Designing an antibody against a plant anticodon-binding domain

One lysine stands out on this target, an anticodon-binding domain-containing protein from Pentapetalae. It projects from a helix and forms salt bridges with both chains of the starting antibody Fv. All structures and binding outcomes here come from computation, not measurement.

The target sequence: MRPSQAGDEQLNVFRFPPLVAPIKCTVFPLVQNQKYEEVSKVISQSLTSAGISHKIDITGTSIGKRYARTDELGVPFAITVDSTSSATIRERDSKDQIRVNVEEAATVVKDVTDGRRTWEDVWSTFPHHSSGSADE

The starting design: VH: QVQLVQSGAEVKKPGASVKVSCKGSGYKITSYATHWVRQAPGQRLEWIGEILPALGFIKYNQKFKGRVTLTVDISASTAYMELSSLRSEDTAVYYCARHDSDLMGNGLAIWGQGTLVTVSS VL: DVVMTQSPLSLPVTPGEPASISCRSSQSLVDSNGFSFLNWYLQKPGQSPQLLIYGASKRFSGVPDRFSGSGSGTDFTLKISRVEAEDVGVYYCMQSSLTPDTFGQGTKVEIK

Modelled complex:
């Protein structure tokens, strides 16, 4: 479900929960670097093996534009590779960001998209990443 | 608490090999990249490579490719760096190090104590 | 490989004075996102390196606020606003934006 914008004349557009979304997540490196691109591709392979439909974007497009494009496509999660050991998962509706080890990323997305785990549980379990602490 | 404890100092002859161990405690070694960095006497730090077992990810500094092998024994929670065909220029302190998963980027927050490898005839 | 060049290589300071260390890369470390994975380390005498600054400007946990990092692209600076005796050692910049990771030559800071 997409958060509604302030606006007295606009109808809210209902967004489907992660279970029914056609694309579950995007995957991209924070910066153009062969290491982070390779890690992004390995995460993509893990998502494929888990049966989670996703899109990978290894271009140099800014993080803000990639998050905006992810949101416009109705994609509930974005996975950003920002080290060789860890990644950030962003949830579309809340814009919450958590830190996970790169090996966990596909499992967290799968568990939430399959309905085995709530985003609230994920938020309470993993370290938070504040957008204000990163240069956006 | 996360710690990296390395094997003791080694003295080797030119042409030999050395295998330095780095035992990690307080974390799951397969889930974090272990980096290797060396420092010859009076010289700068020099990155050797990194290994992340969970993803099958290994990167070497090309300077050392062909002479260095990075491995991890998961059951022993221990990373290894093996350097072959040793020369006197390989005399250095060898460090293992790990990224802190709370950090963006590859800042190496956790370091082993270092292992002196001396190559002399 | 990206060459990292530090200046100065030796920096004698009086306690309480500021210190500034320059690090310059041979290639840009930043893309359209404005991020440079540029780190600063201090190696105190007889110790392993310790992380001070990551992401060019972020202080690592427990690092005093007298340390600050700045810069982007190819030019980076570490500043110590008031040098203390415990700050002696060799300071290294390291880039991890481009493979292989590379370090500067080091800047030895010592009390004069």
């Amino acid at each position: 479900m997409r958060p509604s914008q302030a606006g007295d004349e606009q109808l809210n557009v209902f967004r489907f929960p992660p279970l029914v979304a056609p694309i579950k997540c995007t995957v991209f490196p924070l910066v153009q670097n062969q290491k982070y691109e390779e890690v992004s591709k390995v995460i993509s392979q893990s998502l494929t093996s888990a049966g989670i439909s996703h899109k990978i974007d290894i271009t140099g497009t800014s993080i803000g534009k990639r998050y905006a494009r992810t949101d416009e496509l109705g994609v509930p999660f974005a996975i950003t590779v920002d080290s060789t050991s860890s990644a950030t998962i962003r949830e579309r509706d809340s814009k919450d960001q958590i830190r996970v080890n790169v090996e966990e990323a596909a499992t967290v997305v799968k568990d939430v998209t399959d309905g085995r785990r709530t985003w609230e549980d994920v938020w309470s379990t993993f370290p938070h990443h504040s957008s204000g602490s990163a240069d956006e | 608490q996360v710690q990296l404890v390395q094997s003791g100092a080694e003295v080797k002859k030119p042409g030999a090999s050395v295998k330095v161990s780095c035992k990690g405690s307080g974390y799951k070694i397969t889930s974090y990249a272990t980096h290797w960095v060396r420092q010859a006497p009076g010289q700068r730090l020099e990155w050797i490579g990194e290994i992340l077992p969970a993803l099958g990810f290994i990167k070497y500094n090309q300077k050392f490719k062909g002479r260095v092998t990075l491995t991890v024994d998961i059951s022993a929670s221990t990373a290894y760096m093996e350097l072959s065909s040793l020369r006197s220029e390989d005399t250095a302190v060898y460090y293992c190090a790990r990224h802190d998963s709370d950090l963006m980027g590859n800042g190496l927050a956790i370091w082993g104590q270092g292992t002196l490898v001396t190559v002399s005839s | 490989d990206v060459v990292m060049t530090q200046s100065p290589l030796s920096l004698p300071v009086t306690p309480g004075e500021p210190a500034s260390i320059s690090c310059r890369s041979s290639q840009s470390l930043v893309d359209s996102n404005g991020f440079s994975f540029l780190n600063w380390y201090l190696q105190k005498p007889g110790q392993s390196p310790q992380l001070l600054i990551y992401g060019a400007s972020k202080r690592f946990s427990g690092v005093p606020d007298r340390f600050s990092g700045s810069g982007s692209g190819t030019d980076f600076t570490l500043k110590i606003s008031r040098v203390e005796a415990e700050d002696v050692g060799v300071y290294y910049c390291m880039q991890s934006s481009l493979t292989p990771d590379t370090f500067g030559q080091g800047t030895k800071v010592e009390i004069k």

Numbering is sequential along each chain. Antibody residues are marked HC (heavy chain) or LC (light chain), and unmarked residues belong to the target. The lysine is Lys35, and its partners are HC Glu50 and LC Asp101.

The first variant puts tyrosine in place of both HC Phe57 and LC Phe35, and scores far below the start. HC Phe57, in CDR-H2, lies against Lys35, Val39 and Thr84, while LC Phe35, in CDR-L1, touches Leu30. The variant cannot be placed reliably on the target. At least one site may lack room for a hydroxyl.

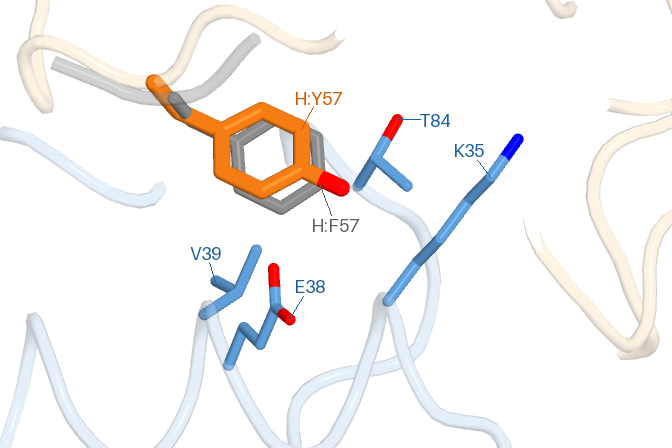
Tyrosine in place of HC Phe57 near Lys35, Val39 and Thr84, with the old side chain gray, the new one orange and target residues blue. The close-ups each come from a single predicted structure, whose polar contacts are dashed; the discussion ignores those that don't recur across predictions.

With alanine in place of HC Asp102 and aspartate in place of LC Thr99, the predicted effect is neutral. HC Asp102 grazes Arg99 and Pro127, and alanine grazes only Arg99. Either LC residue just brushes Asn33 and Lys35, so the added charge finds no salt bridge. The start remains the best design so far.

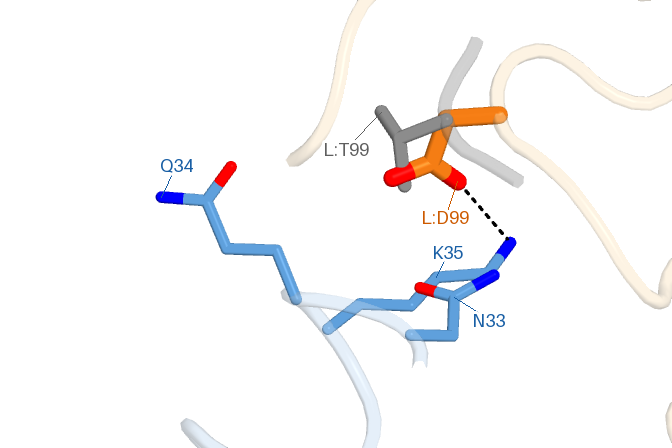
Aspartate in place of LC Thr99, beside target Asn33, Gln34 and Lys35.

Glycine in place of HC Ser31 and aspartate in place of HC Leu103 are predicted to weaken binding greatly. Originally, the serine hydrogen-bonds to Glu103 and the leucine's backbone bonds to Arg99. No dependable binding arrangement emerges afterward, so the two effects cannot be separated.

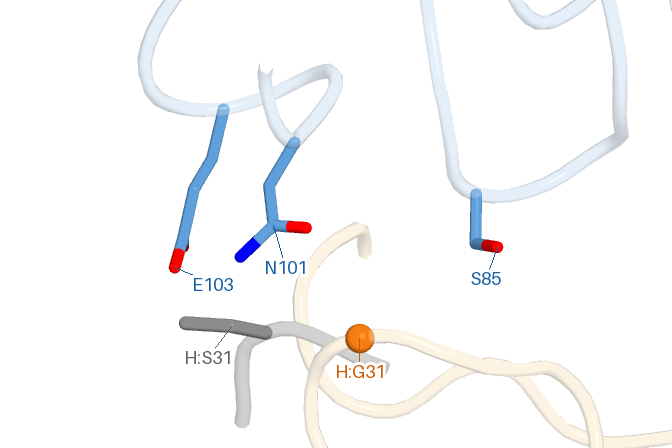
Glycine in place of HC Ser31, near Ser85, Asn101 and Glu103.

Next come serine in place of HC Leu52 and threonine in place of LC Leu98, and the predicted effect is strongly negative. The HC leucine only skims Thr84 and Val102, and the LC leucine skims Asn33. The variant's position is uncertain, and such light contacts do not explain so large a loss.

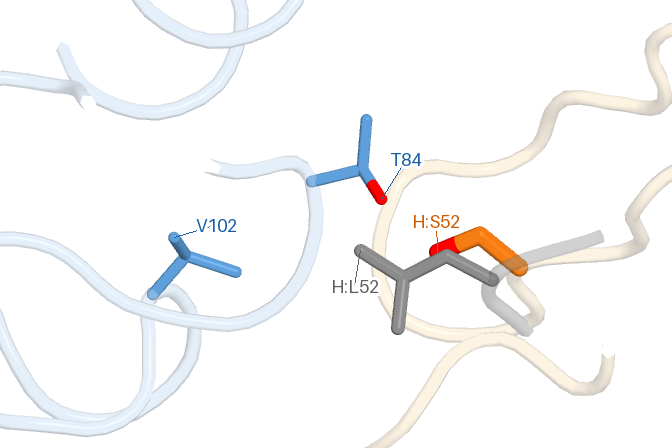
Serine in place of HC Leu52, beside Thr84 and Val102.

A variant with isoleucine in place of HC Met104 and tyrosine in place of LC Phe37 scores above the start. In CDR-H3, isoleucine keeps methionine's contacts with Leu30 and Asp82 and adds His129. In CDR-L1, tyrosine preserves the ring's packing against Leu30, Val31, Tyr36 and Asp82, and adds a hydrogen bond to the Asp82 backbone.

Either mutation could help, since each extends an existing fit. Elsewhere, HC packing around Thr84 and Ser85 grows, while HC Ala33, HC Gly105 and HC Asn106 lose hydrogen bonds. Both mutations are carried forward.

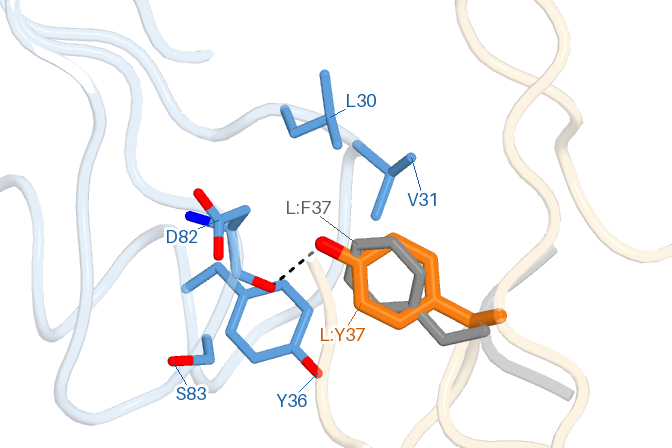
Tyrosine in place of LC Phe37, among Leu30, Val31, Tyr36 and Asp82.

On this new background, leucine in place of LC Val30 and phenylalanine in place of LC Ser97 are predicted to weaken binding sharply. The valine rests on Val31, and the serine's backbone bonds to target Asn33. Both replacements are bulkier, so crowding is possible, but there is no trustworthy model of the complex to confirm it.

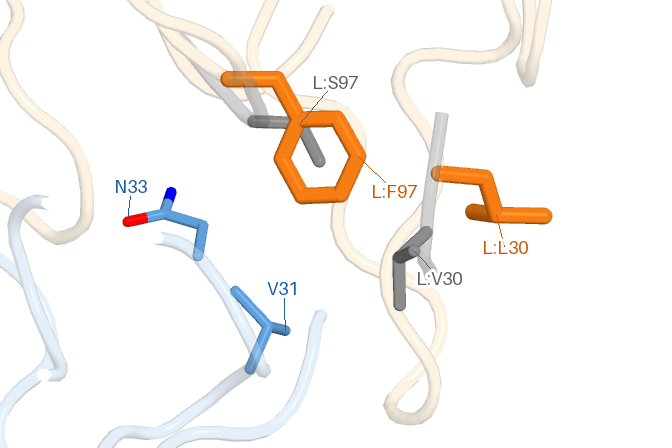
Leucine in place of LC Val30 and phenylalanine in place of LC Ser97, near target Val31 and Asn33.

Putting leucine in place of HC Asp102 and proline in place of HC Gly107 has a strongly negative predicted effect. The aspartate only grazes the target and the glycine makes no lasting contact, yet the variant finds no convincing fit. Proline restricts the backbone and may prevent a CDR-H3 shape that glycine allows.

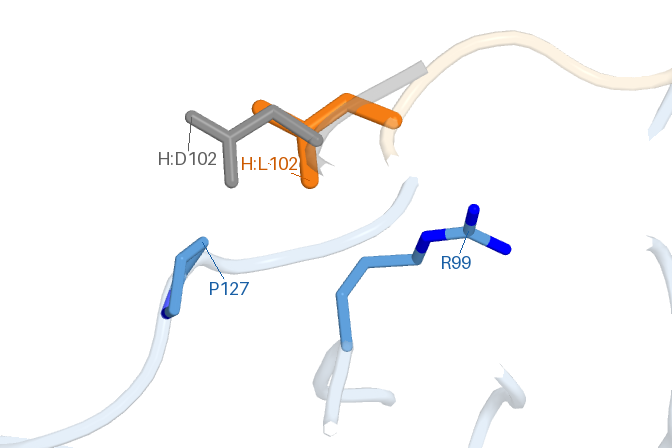
Leucine in place of HC Asp102, beside Arg99 and Pro127.

The next variant combines lysine in place of HC Ser31, glutamine in place of HC Leu103 and aspartate in place of HC Asn106. It scores far below the best design so far, and the antibody sits differently. HC residue 31 trades its bond to Glu103 for packing on Ser85, and HC residue 103 trades its backbone bond to Arg99 for packing on Ser83. HC residue 106 loses even its light contacts. Because the whole antibody moves, no single mutation can be blamed.

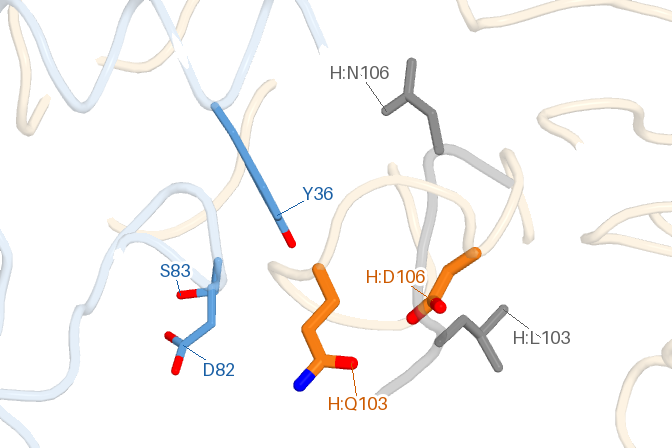
Glutamine in place of HC Leu103 and aspartate in place of HC Asn106, with the binders overlaid near Tyr36, Asp82 and Ser83.

Glutamate in place of HC His99, leucine in place of HC Asp102 and alanine in place of LC Asp31 are together predicted to strengthen binding. Where histidine hardly engages the target, glutamate hydrogen-bonds to Ser83 and to the side chain and backbone of Ser85. A carboxylate plausibly suits this cluster of hydrogen-bond donors.

Leucine packs against Pro127 and alanine against Leu30, nonpolar surfaces that the aspartates meet lightly or not at all. Nearby, LC Ser32 gains contacts with Ser62 and Ile63. The credit cannot be divided, and all three mutations are kept. The leucine's presence here suggests that proline was the trouble in their earlier pairing.

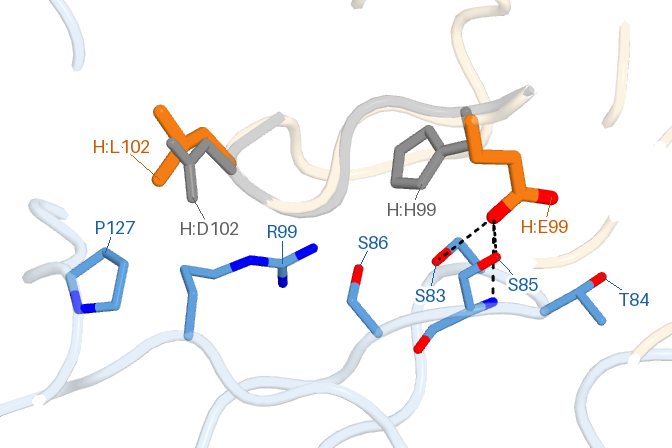
Glutamate in place of HC His99 and leucine in place of HC Asp102, near Ser83, Ser85, Arg99 and Pro127.

Adding lysine in place of HC Ser31, aspartate in place of HC Asn106 and threonine in place of LC Ser96 leaves predicted binding about the same. The lysine turns a hydrogen bond with Glu103 into a salt bridge. The aspartate, unlike the loosely placed asparagine, pairs with Lys35 and bonds to Tyr36 and Thr84.

Losses may offset these gains: LC residue 96 gives up its backbone bond to Tyr36, and HC Glu99 its bond to Ser83. The variant is not kept. Still, tolerance of both HC mutations points toward HC Gln103 as the cause of the earlier shift, though the background differs.

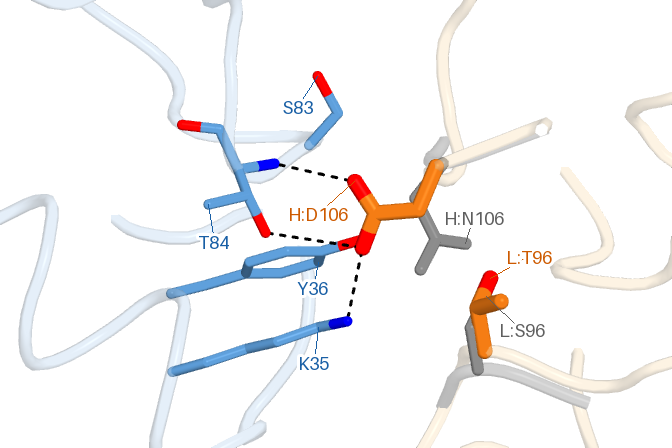
Aspartate in place of HC Asn106 and threonine in place of LC Ser96, near Lys35, Tyr36 and Thr84.

With asparagine in place of HC Tyr32, tryptophan in place of HC Ser101 and tyrosine in place of LC Arg59, the antibody scores about level with the best design so far. Tryptophan retains the backbone bond to Arg99 and spreads over a patch including Ser85, Asn101 and Pro127. However, HC residue 32 stops packing on Asn101, and LC residue 59 loses a faint contact with Asp135. The changes may cancel, and none is retained.

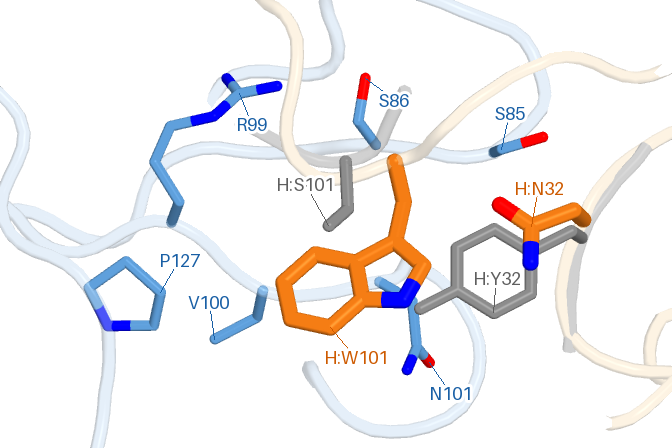
Tryptophan in place of HC Ser101 and asparagine in place of HC Tyr32, near Ser85, Arg99, Asn101 and Pro127.

For arginine in place of HC Ser31 and serine in place of LC Ala31, the predicted effect is neutral. Arginine replaces the hydrogen bond to Glu103 with salt bridges to Glu103 and Glu104, while the new serine touches Leu30 as alanine does. Salt bridges may gain little here because the charges already interact well with water. Neither mutation stays.

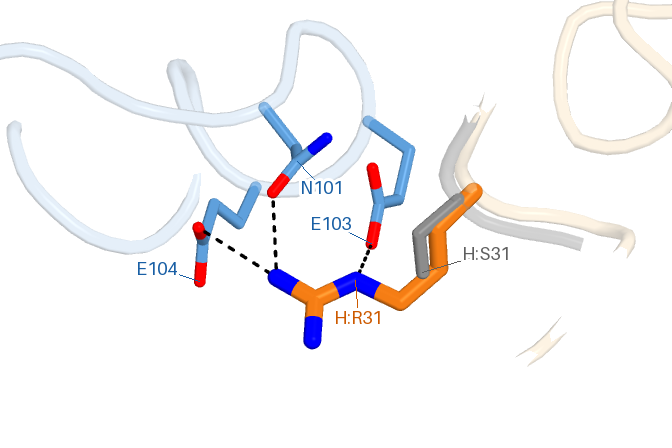
Arginine in place of HC Ser31, beside Asn101, Glu103 and Glu104.

Pairing aspartate in place of HC Asn106 with phenylalanine in place of LC Ser97 hardly changes predicted binding. Aspartate again engages Lys35, Tyr36 and Thr84. Phenylalanine keeps the backbone bond to target Asn33 and adds packing on Val31, but LC Ser96 loses its backbone bonds, perhaps offsetting the gains. The pair is set aside. Since phenylalanine fits here, LC Leu30 becomes the likelier suspect in the variant that combined them.

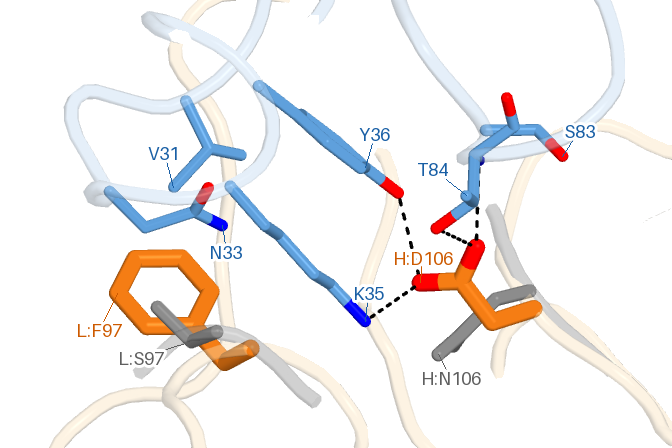
Aspartate in place of HC Asn106 and phenylalanine in place of LC Ser97, near Val31, Lys35, Tyr36 and Thr84.

A variant with lysine in place of HC Ser31, glycine in place of HC Ala54 and proline in place of HC Ser101 scores about even with the best design so far. Lysine again pairs with Glu103, but glycine loses alanine's packing on that residue. Proline, which has no backbone NH to donate, loses the bond to Arg99. This looks like another balanced trade, and it is not adopted.

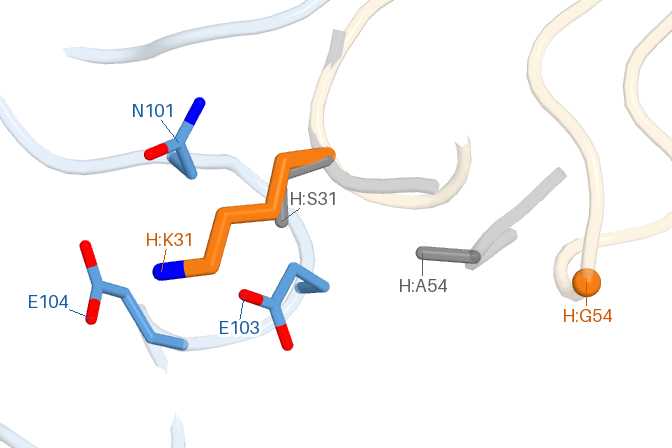
Lysine in place of HC Ser31 and glycine in place of HC Ala54, near Asn101, Glu103 and Glu104.

The best design overall carries HC Glu99, HC Leu102, HC Ile104, LC Ala31 and LC Tyr37. It scores far above the start, and its interface is predicted with confidence.

The final sequence: VH: QVQLVQSGAEVKKPGASVKVSCKGSGYKITSYATHWVRQAPGQRLEWIGEILPALGFIKYNQKFKGRVTLTVDISASTAYMELSSLRSEDTAVYYCAREDSLLIGNGLAIWGQGTLVTVSS VL: DVVMTQSPLSLPVTPGEPASISCRSSQSLVASNGFSYLNWYLQKPGQSPQLLIYGASKRFSGVPDRFSGSGSGTDFTLKISRVEAEDVGVYYCMQSSLTPDTFGQGTKVEIK

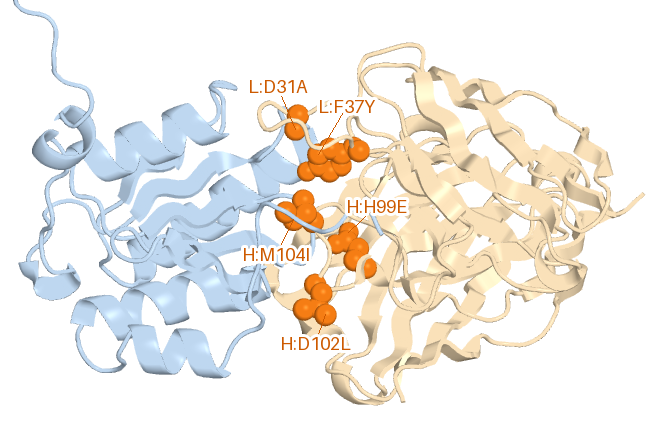
The final complex, with the target pale blue, the binder pale orange and the mutated side chains as orange spheres.

The predictions favor a binder that meets the target's Asp82 to Ser85 loop with hydrogen-bonding side chains, here HC Glu99 and LC Tyr37. Around them, they favor nonpolar residues: HC Leu102 on Pro127, HC Ile104 on Asp82 and His129, and LC Ala31 on Leu30. These mutations arrive in groups, so their individual worth is unknown. The modelled interface also retains acidic HC Glu50 and LC Asp101 for Lys35, basic HC Lys59 for Glu38, and hydrophobic HC Leu55 and HC Phe57 against the helices.

The predictions argue against polar replacements for HC Leu103, proline at HC 107 and leucine at LC 30, although none is tested alone. They also disfavor paired tyrosines at HC 57 and LC 35, and paired small polar residues at HC 52 and LC 98. Variants with extra salt bridges from HC 31 or HC 106, or a large ring at HC 101, bring no net gain, so added contacts alone do not ensure stronger predicted binding.